A helical minibinder against a bacterial TetR/AcrR family transcriptional regulator

The surface covered by the binder spanned several helices of a bacterial TetR/AcrR family transcriptional regulator, along with parts of the connecting loops. It combined aliphatic and aromatic side chains with scattered charges. The 65-residue starting binder met it with all three of its helices.

Target sequence: MDDKKALLHDSAMALFSTKGFRDTSVADITREAGVAVGTFYLYYASKEKLFLELFLEENARLKRDILSRLATDEEPLAVIRTMAELNQKGMRENPILREWYNRAVFGRIEQAYREENGIDAVDFVYDHFLTLVRRWQQEGRMRRDLDGRMIMALFHAILIAETHKEEIGLEFFPDLADILTQFVIQGLTAGCGNAPPEAQGPGKPRQTSTNGKGTHHATG

Starting binder sequence: MSFFEELFDIDDDDDDSSSFVSFVLFQYKQFYKMVEDNDSLTQEEKDIVFLAGFVNLLFQIRSRR

The two are predicted to dock like this:
Amino acid sequence: MDDKKALLHDSAMALFSTKGFRDTSVADITREAGVAVGTFYLYYASKEKLFLELFLEENARLKRDILSRLATDEEPLAVIRTMAELNQKGMRENPILREWYNRAVFGRIEQAYREENGIDAVDFVYDHFLTLVRRWQQEGRMRRDLDGRMIMALFHAILIAETHKEEIGLEFFPDLADILTQFVIQGLTAGCGNAPPEAQGPGKPRQTSTNGKGTHHATG
Amino acid sequence: MSFFEELFDIDDDDDDSSSFVSFVLFQYKQFYKMVEDNDSLTQEEKDIVFLAGFVNLLFQIRSRR
Repeated sequence: MDDKKALLHDSAMALFSTKGFRDTSVADITREAGVAVGTFYLYYASKEKLFLELFLEENARLKRDILSRLATDEEPLAVIRTMAELNQKGMRENPILREWYNRAVFGRIEQAYREENGIDAVDFVYDHFLTLVRRWQQEGRMRRDLDGRMIMALFHAILIAETHKEEIGLEFFPDLADILTQFVIQGLTAGCGNAPPEAQGPGKPRQTSTNGKGTHHATG
Repeated sequence: MSFFEELFDIDDDDDDSSSFVSFVLFQYKQFYKMVEDNDSLTQEEKDIVFLAGFVNLLFQIRSRR
């Protein structure tokens, strides 16, 4: 019965792309596919779940296309800008993906996602960003004097500034957030190859530190 | 809970924001897997793409605000 699922999938893709999510009914999809309405519900709990499946497929296709176009040997800021531009363009040009910008439609899709999956991706993103930070610090590609939590806090501060843009000045956005992001990336990666190697003797540290500034006056 | 949960205020004050953030984070997880499974990229190349994807995640969260 994969043939009927494929007919439903392809019919929904065509109808959502031409009429939009809101104006496409399950009856429209089943009529286009040449199947009974009950057959739809054998494969999909709702049109929201079917649209979510199509959205995720189209998003994955867009991301693979972006990945194939990135010049991964360029500077990090150049790669960031290219990805943002290609992603914005691809999402606006795809009739399925551009529903992202339609809050009335996408609120229903987000609800369908939550009902199936919950919020299990948060720890994943945090852990993998920390892994990237540690690797780049070990390789000398990112400064070593800020730990991953501080680096995350820098990005958090940029997002918080966005939620307070009326207090800061609406006229400065989105440019301010983009400039801060650029400064953070540059500050993390600029000059990293010149950091002195951490000196770790094979044994015990010398007590000559009694003359130095070995105090814990670093305010805590 | 996690730093991201505190960062995005995923608690019970704004159900639309929590649902939106959760979906954005899921899309990043799918992207991460796509990059990690790409045997044509070195780890150095993957890491640049991971950083760019993380920044794009922030742009996506911002774009709905």

All structures and outcomes were computed rather than measured, and real binding may differ. Each variant carried several swaps and was compared with the parent, the best design at that point, so no swap was assessed alone. Swaps always refer to the binder.

Predicted affinity for the F23W+Q27N+L57W variant went down. In the binder's second helix, F23 had nestled among target L52, F55, L56, W100, F106 and Y113, whereas tryptophan reached only W100, suggesting that the larger ring did not fit this pocket. Binder N27 preserved a hydrogen bond to target N59, and binder W57 picked up target L159.

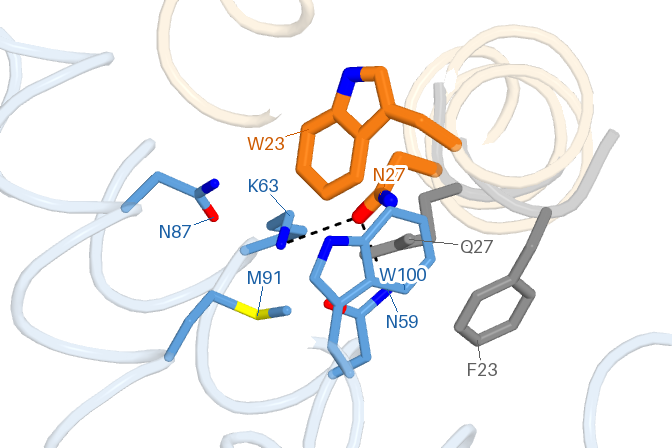
F23W and Q27N near target N59 and W100, with the parent overlaid on the new pose (old side chains gray, new ones orange, target residues blue). Only one of the repeated predictions is pictured each time, with dashes for its possible hydrogen bonds; the text follows the consensus of the predictions, so the two can differ.

When edited by E5F+F31M+M34Q, the binder was predicted to bind far less strongly. Binder M34 had lain against target A60, K63 and R64, but the more polar glutamine retained only A60. The other swapped positions kept their partners. Poorer packing along the second helix may have contributed, although the contacts did not fully explain so large a drop.

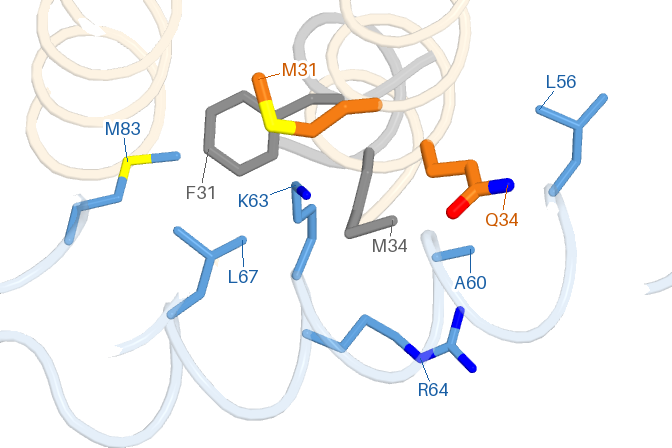
M34Q and F31M beside target A60, K63, R64 and M83.

Modelled binding after D15N+S19D+F20R remained comparable, and the swaps were not kept. The salt bridge to target R114 moved from binder position 15 to the new D19. Binder R20 still rested on target W100 and E110 and added a salt bridge to the latter. These complementary charges were accommodated without a net benefit.

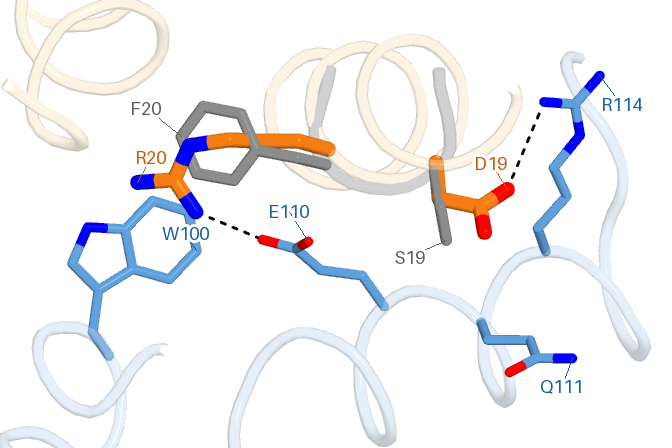
S19D and F20R with target W100, E110 and R114.

With S22P+K29Y+D47E+L51K, the binder was expected to bind much less tightly. The variant could not be placed reliably on the target, leaving only the parent's contacts as a guide. There, L51 in the binder's third helix touched target L132 and W136, a nonpolar setting probably ill suited to lysine. Proline at binder position 22 may also have distorted the second helix.

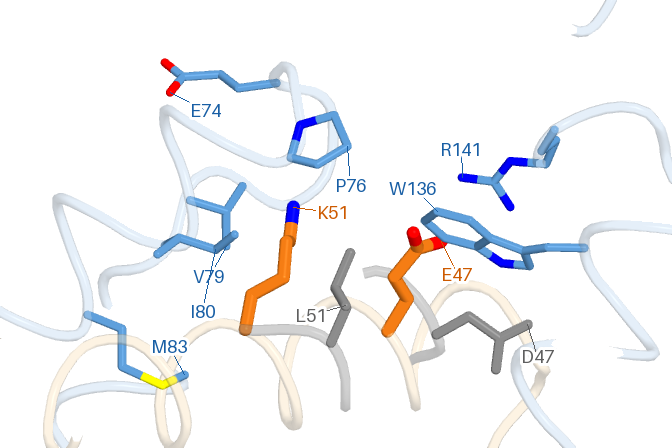
L51K and D47E overlaid on the parent's pose, near target V79, I80, W136 and R141.

Computed affinity for the S22K+M34L+N56D variant stayed about the same, so the parent was retained. Binder position 22 lost its hydrogen bond to the backbone of target G118, and binder L34 touched only target R64. Binder D56, however, gained a hydrogen bond to target N87, which perhaps offset those losses.

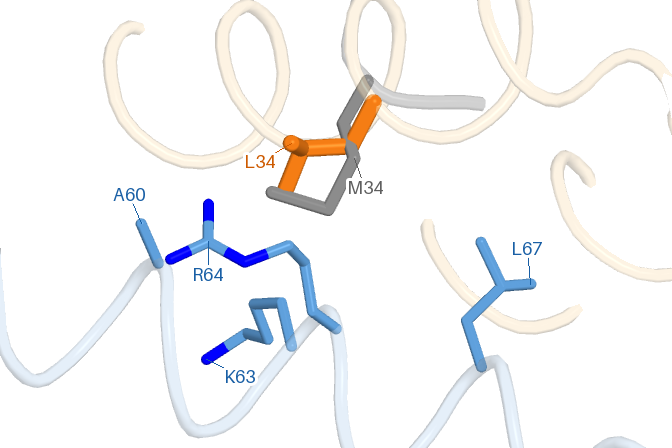
M34L alongside target A60, K63, R64 and L67.

Once given Y28F+E45D+A52G+L58Q, the binder was predicted to hold the target less strongly. The methyl group of binder A52 had fitted against target V79, I80 and M83, a patch that glycine hardly reached. Binder Q58 kept target F155 but lost L159. Both swaps thinned the nonpolar face of the third helix, a plausible cause given that the other two preserved their contacts.

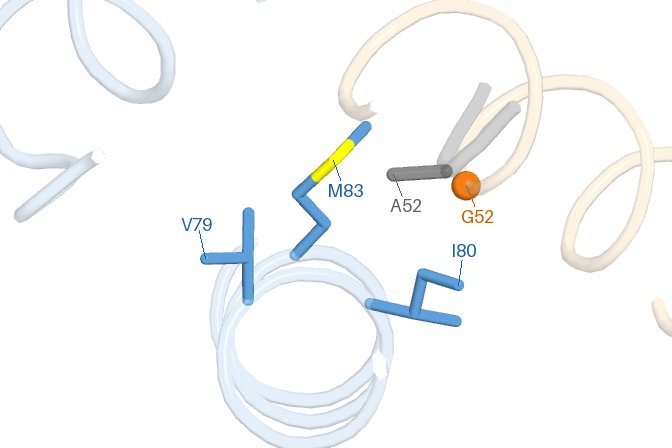
A52G facing target V79, I80 and M83.

Predicted binding after F23V+F31W+D47S+R62K deteriorated sharply. Valine at binder position 23 no longer reached target L52, F55, L56 or W100, again suggesting that phenylalanine matched this pocket. Binder S47 exchanged a salt bridge with target R135 for hydrogen bonds, and binder K62 paired with target E162 instead of D178. Binder W31 added a contact with target L67.

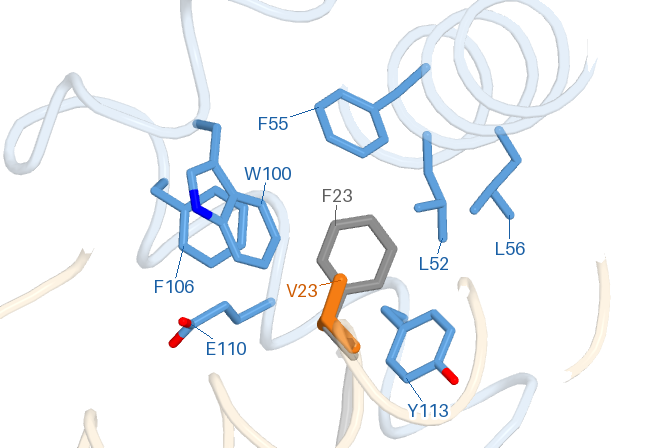
F23V among target L52, F55, L56, W100, F106 and Y113.

With F23G+E44D+L57R, much weaker binding was expected, and no dependable arrangement of the complex emerged. Glycine removed the binder's pocket-filling ring altogether, while arginine introduced a charge where binder L57 had grazed target V125. Either could have been damaging, as could shortening binder E44 beside target R141.

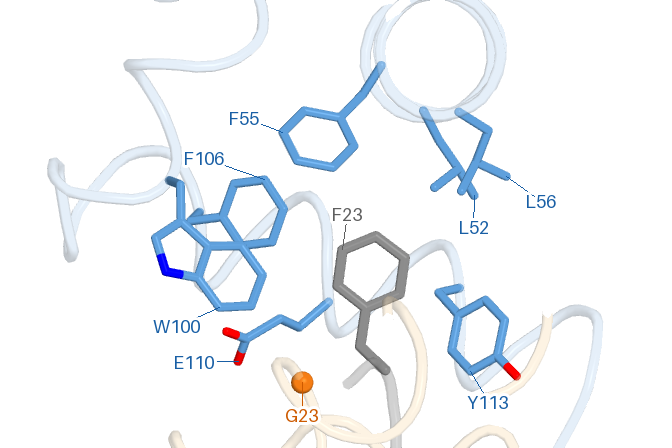
F23G superimposed on the parent's pose, with target L52, F55, W100 and Y113.

Predicted affinity for the F8L+S22E+L25S+R62Q variant went up, and it became the parent. Binder E22 lay against target Y113, I119 and V122, a broader footprint than serine had made. Binder Q62 gave up the salt bridge to target D178 but touched L159, which binder position 8 had released. Binder S25 lost target V125, while binder Q60 gained a hydrogen bond to target N87. The second and third helices may have seated better, although these mixed changes singled out no cause.

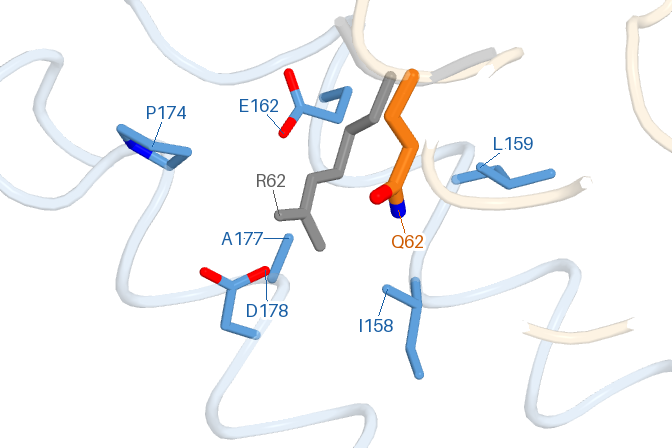
R62Q near target L159, E162, A177 and D178.

Edited by E22F+M34Y+A52V, the new parent was predicted to bind far less strongly. Its position on the target became uncertain. All three swaps added bulk, and crowding seemed especially plausible at binder A52, where even a methyl group reached target V79, I80 and M83.

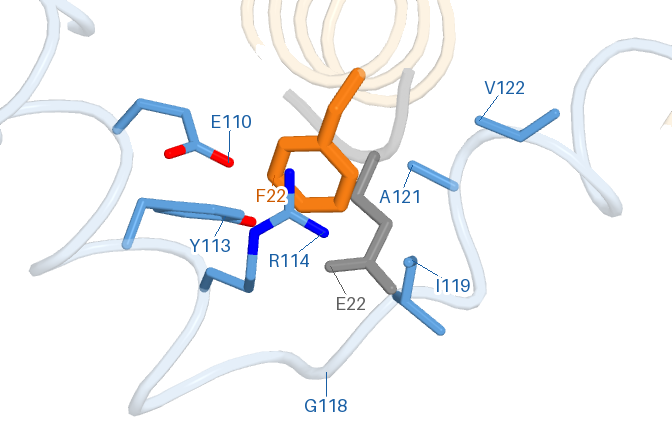
E22F beside target Y113, I119 and V122.

Computed binding after L7E+E22W+G53Y+L58I deteriorated markedly. Binder E7 lost target H156, and binder W22 traded target Y113 for R114. Binder Y53 reached target K63 and M83 while binder F31 lost M83, suggesting that the tyrosine intruded on occupied space. Binder I58 kept the same partners as leucine.

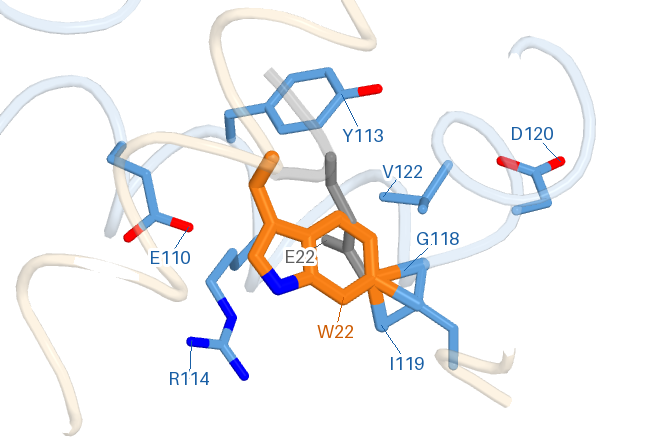
E22W with target Y113, R114, I119 and V122.

With F4W+L7E+A52P+R65K, the binder was expected to bind far less tightly, and there was no trustworthy bound structure to inspect. Proline at binder position 52 probably disrupted the third helix where it met target V79, I80 and M83. Enlarging binder F4 beside target V122 and V125, or placing a charge at binder position 7, may have added to the cost.

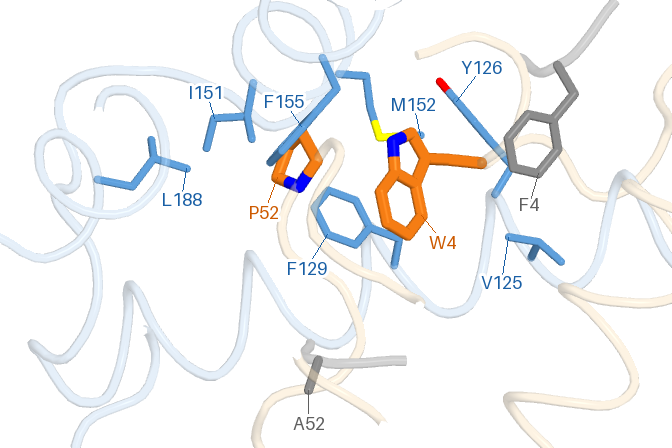
A52P and F4W laid over the parent's pose, with target V125, Y126, F129 and M152.

Predicted affinity for the V24L+E44D+L51E+N56R variant fell steeply, and its contacts could not be assigned with confidence. In the parent, binder L51 touched target I80 and W136. Charges of both signs there had now accompanied large losses, consistent with a need for a nonpolar side chain. Arginine may also have been too long to replace binder N56 against target M83 and N87.

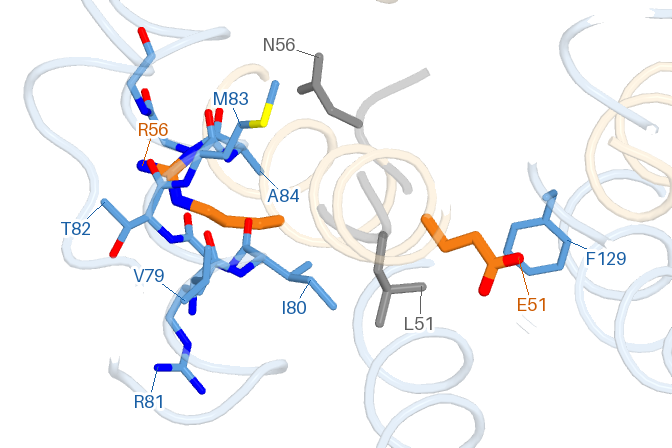
N56R and L51E mapped onto the parent's pose, near target I80, M83 and A84.

When edited by L7V+V24A+Q60M, the binder was predicted to bind more strongly, and this variant became the parent. The smaller binder residues V7 and A24 still touched target H156 and W100, respectively. Binder M60 lost the hydrogen bond to target N87 but stayed against W100 and bonded to it through the backbone. Binder E22 gained hydrogen bonds to the backbone of target D120 and A121, despite approaching the negative charge of D120. A better fit around target W100 was one possible explanation.

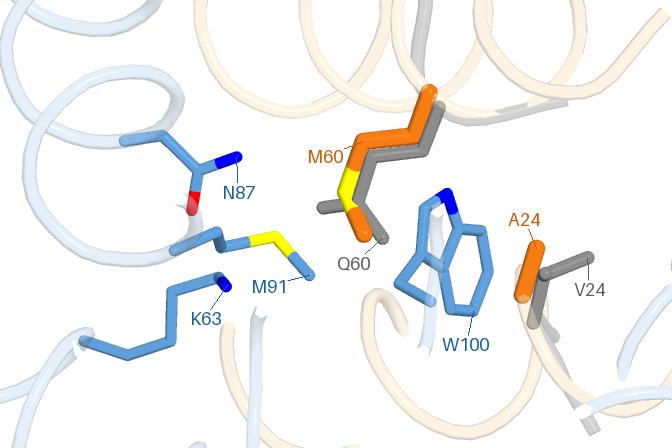
Q60M and V24A around target N87, M91 and W100.

Modelled binding after L8I+S19W+N56V+L57E deteriorated greatly, leaving the binding geometry unresolved. Binder L57 had rested on target V125, so glutamate would have brought a charge against a nonpolar surface. Valine at binder position 56 also removed a polar group near target N87, and its branched shape may have weakened the helix.

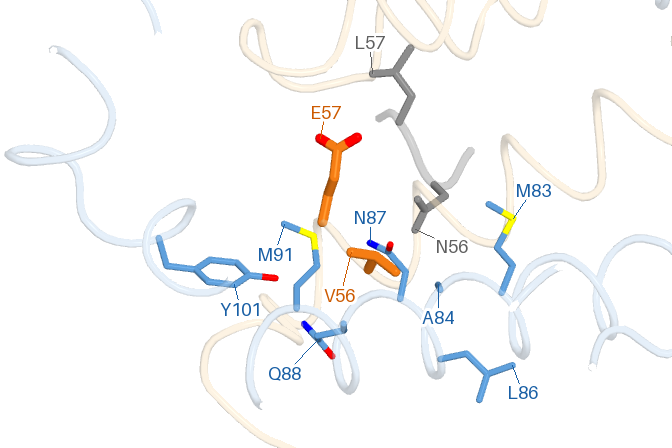
N56V and L57E overlaid on the parent's pose, beside target M83, N87 and M91.

With F3E+F4L+L57M, the binder was expected to bind about as tightly, and the parent stood. Binder E3 took over the contact with target Y126, while binder L4 met target V122 and V125, suggesting some latitude in the first helix. Binder M57 maintained a nonpolar contact with target V125.

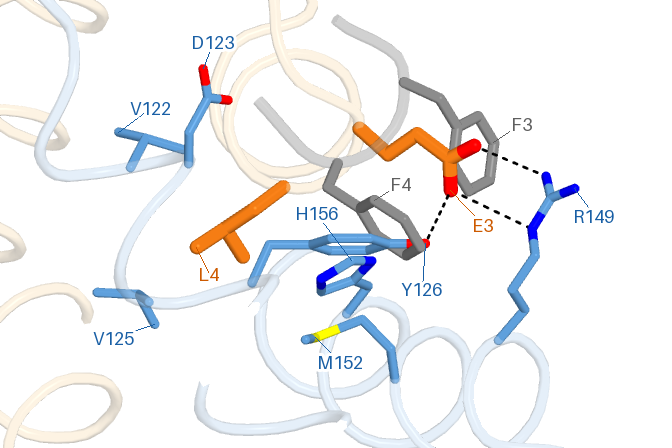
F4L and F3E near target V122, V125 and Y126.

Predicted affinity for the F3L+Y32H+L58E+Q62D variant dropped substantially, and no credible placement was obtained. Binder L58 had covered target F155 and L159, where burying a carboxylate would probably be costly. Aspartate at binder position 62 may also have been repelled by target E162 and D178.

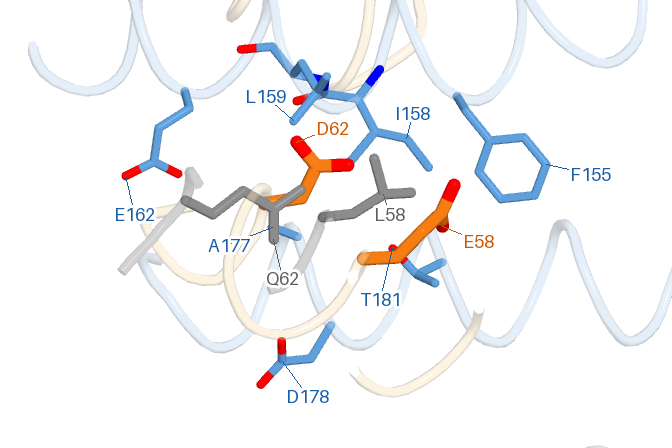
Q62D and L58E superimposed on the parent's pose, with target F155, L159, E162 and D178.

The best design overall combined F8L+S22E+L25S+R62Q with L7V+V24A+Q60M. It was predicted to bind better than the starting binder, through a confidently modelled interface.

Final binder sequence: MSFFEEVLDIDDDDDDSSSFVEFASFQYKQFYKMVEDNDSLTQEEKDIVFLAGFVNLLFMIQSRR

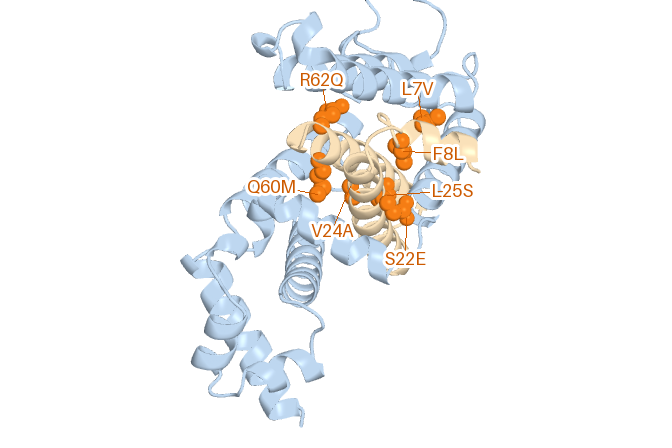
The final complex, with the target pale blue, the binder pale orange and side chains differing from the start as orange spheres.

Taken together, the predictions favored a closely fitted nonpolar core on the binder's second and third helices, although each preference was inferred from combined swaps. Binder position 23 was best served by phenylalanine in the pocket around target F55, W100 and Y113, and binder position 52 by alanine against target V79, I80 and M83. Leucine suited binder positions 51 and 58, facing target W136 and F155, respectively, and leucine or methionine suited binder position 57. Binder I48, F54 and V55 extended this core but were never varied.

Around the core, the favored binder had glutamate at 22 reaching the target backbone, small residues at 24 and 25, methionine at 60 beside target W100, and neutral glutamine at 62 beside target E162. It also retained the salt bridge from its D47 to target R135. The predictions argued against resizing binder positions 23 or 52, adding bulk at 53, placing proline within the interface helices, or introducing charge at 51, 57 or 58.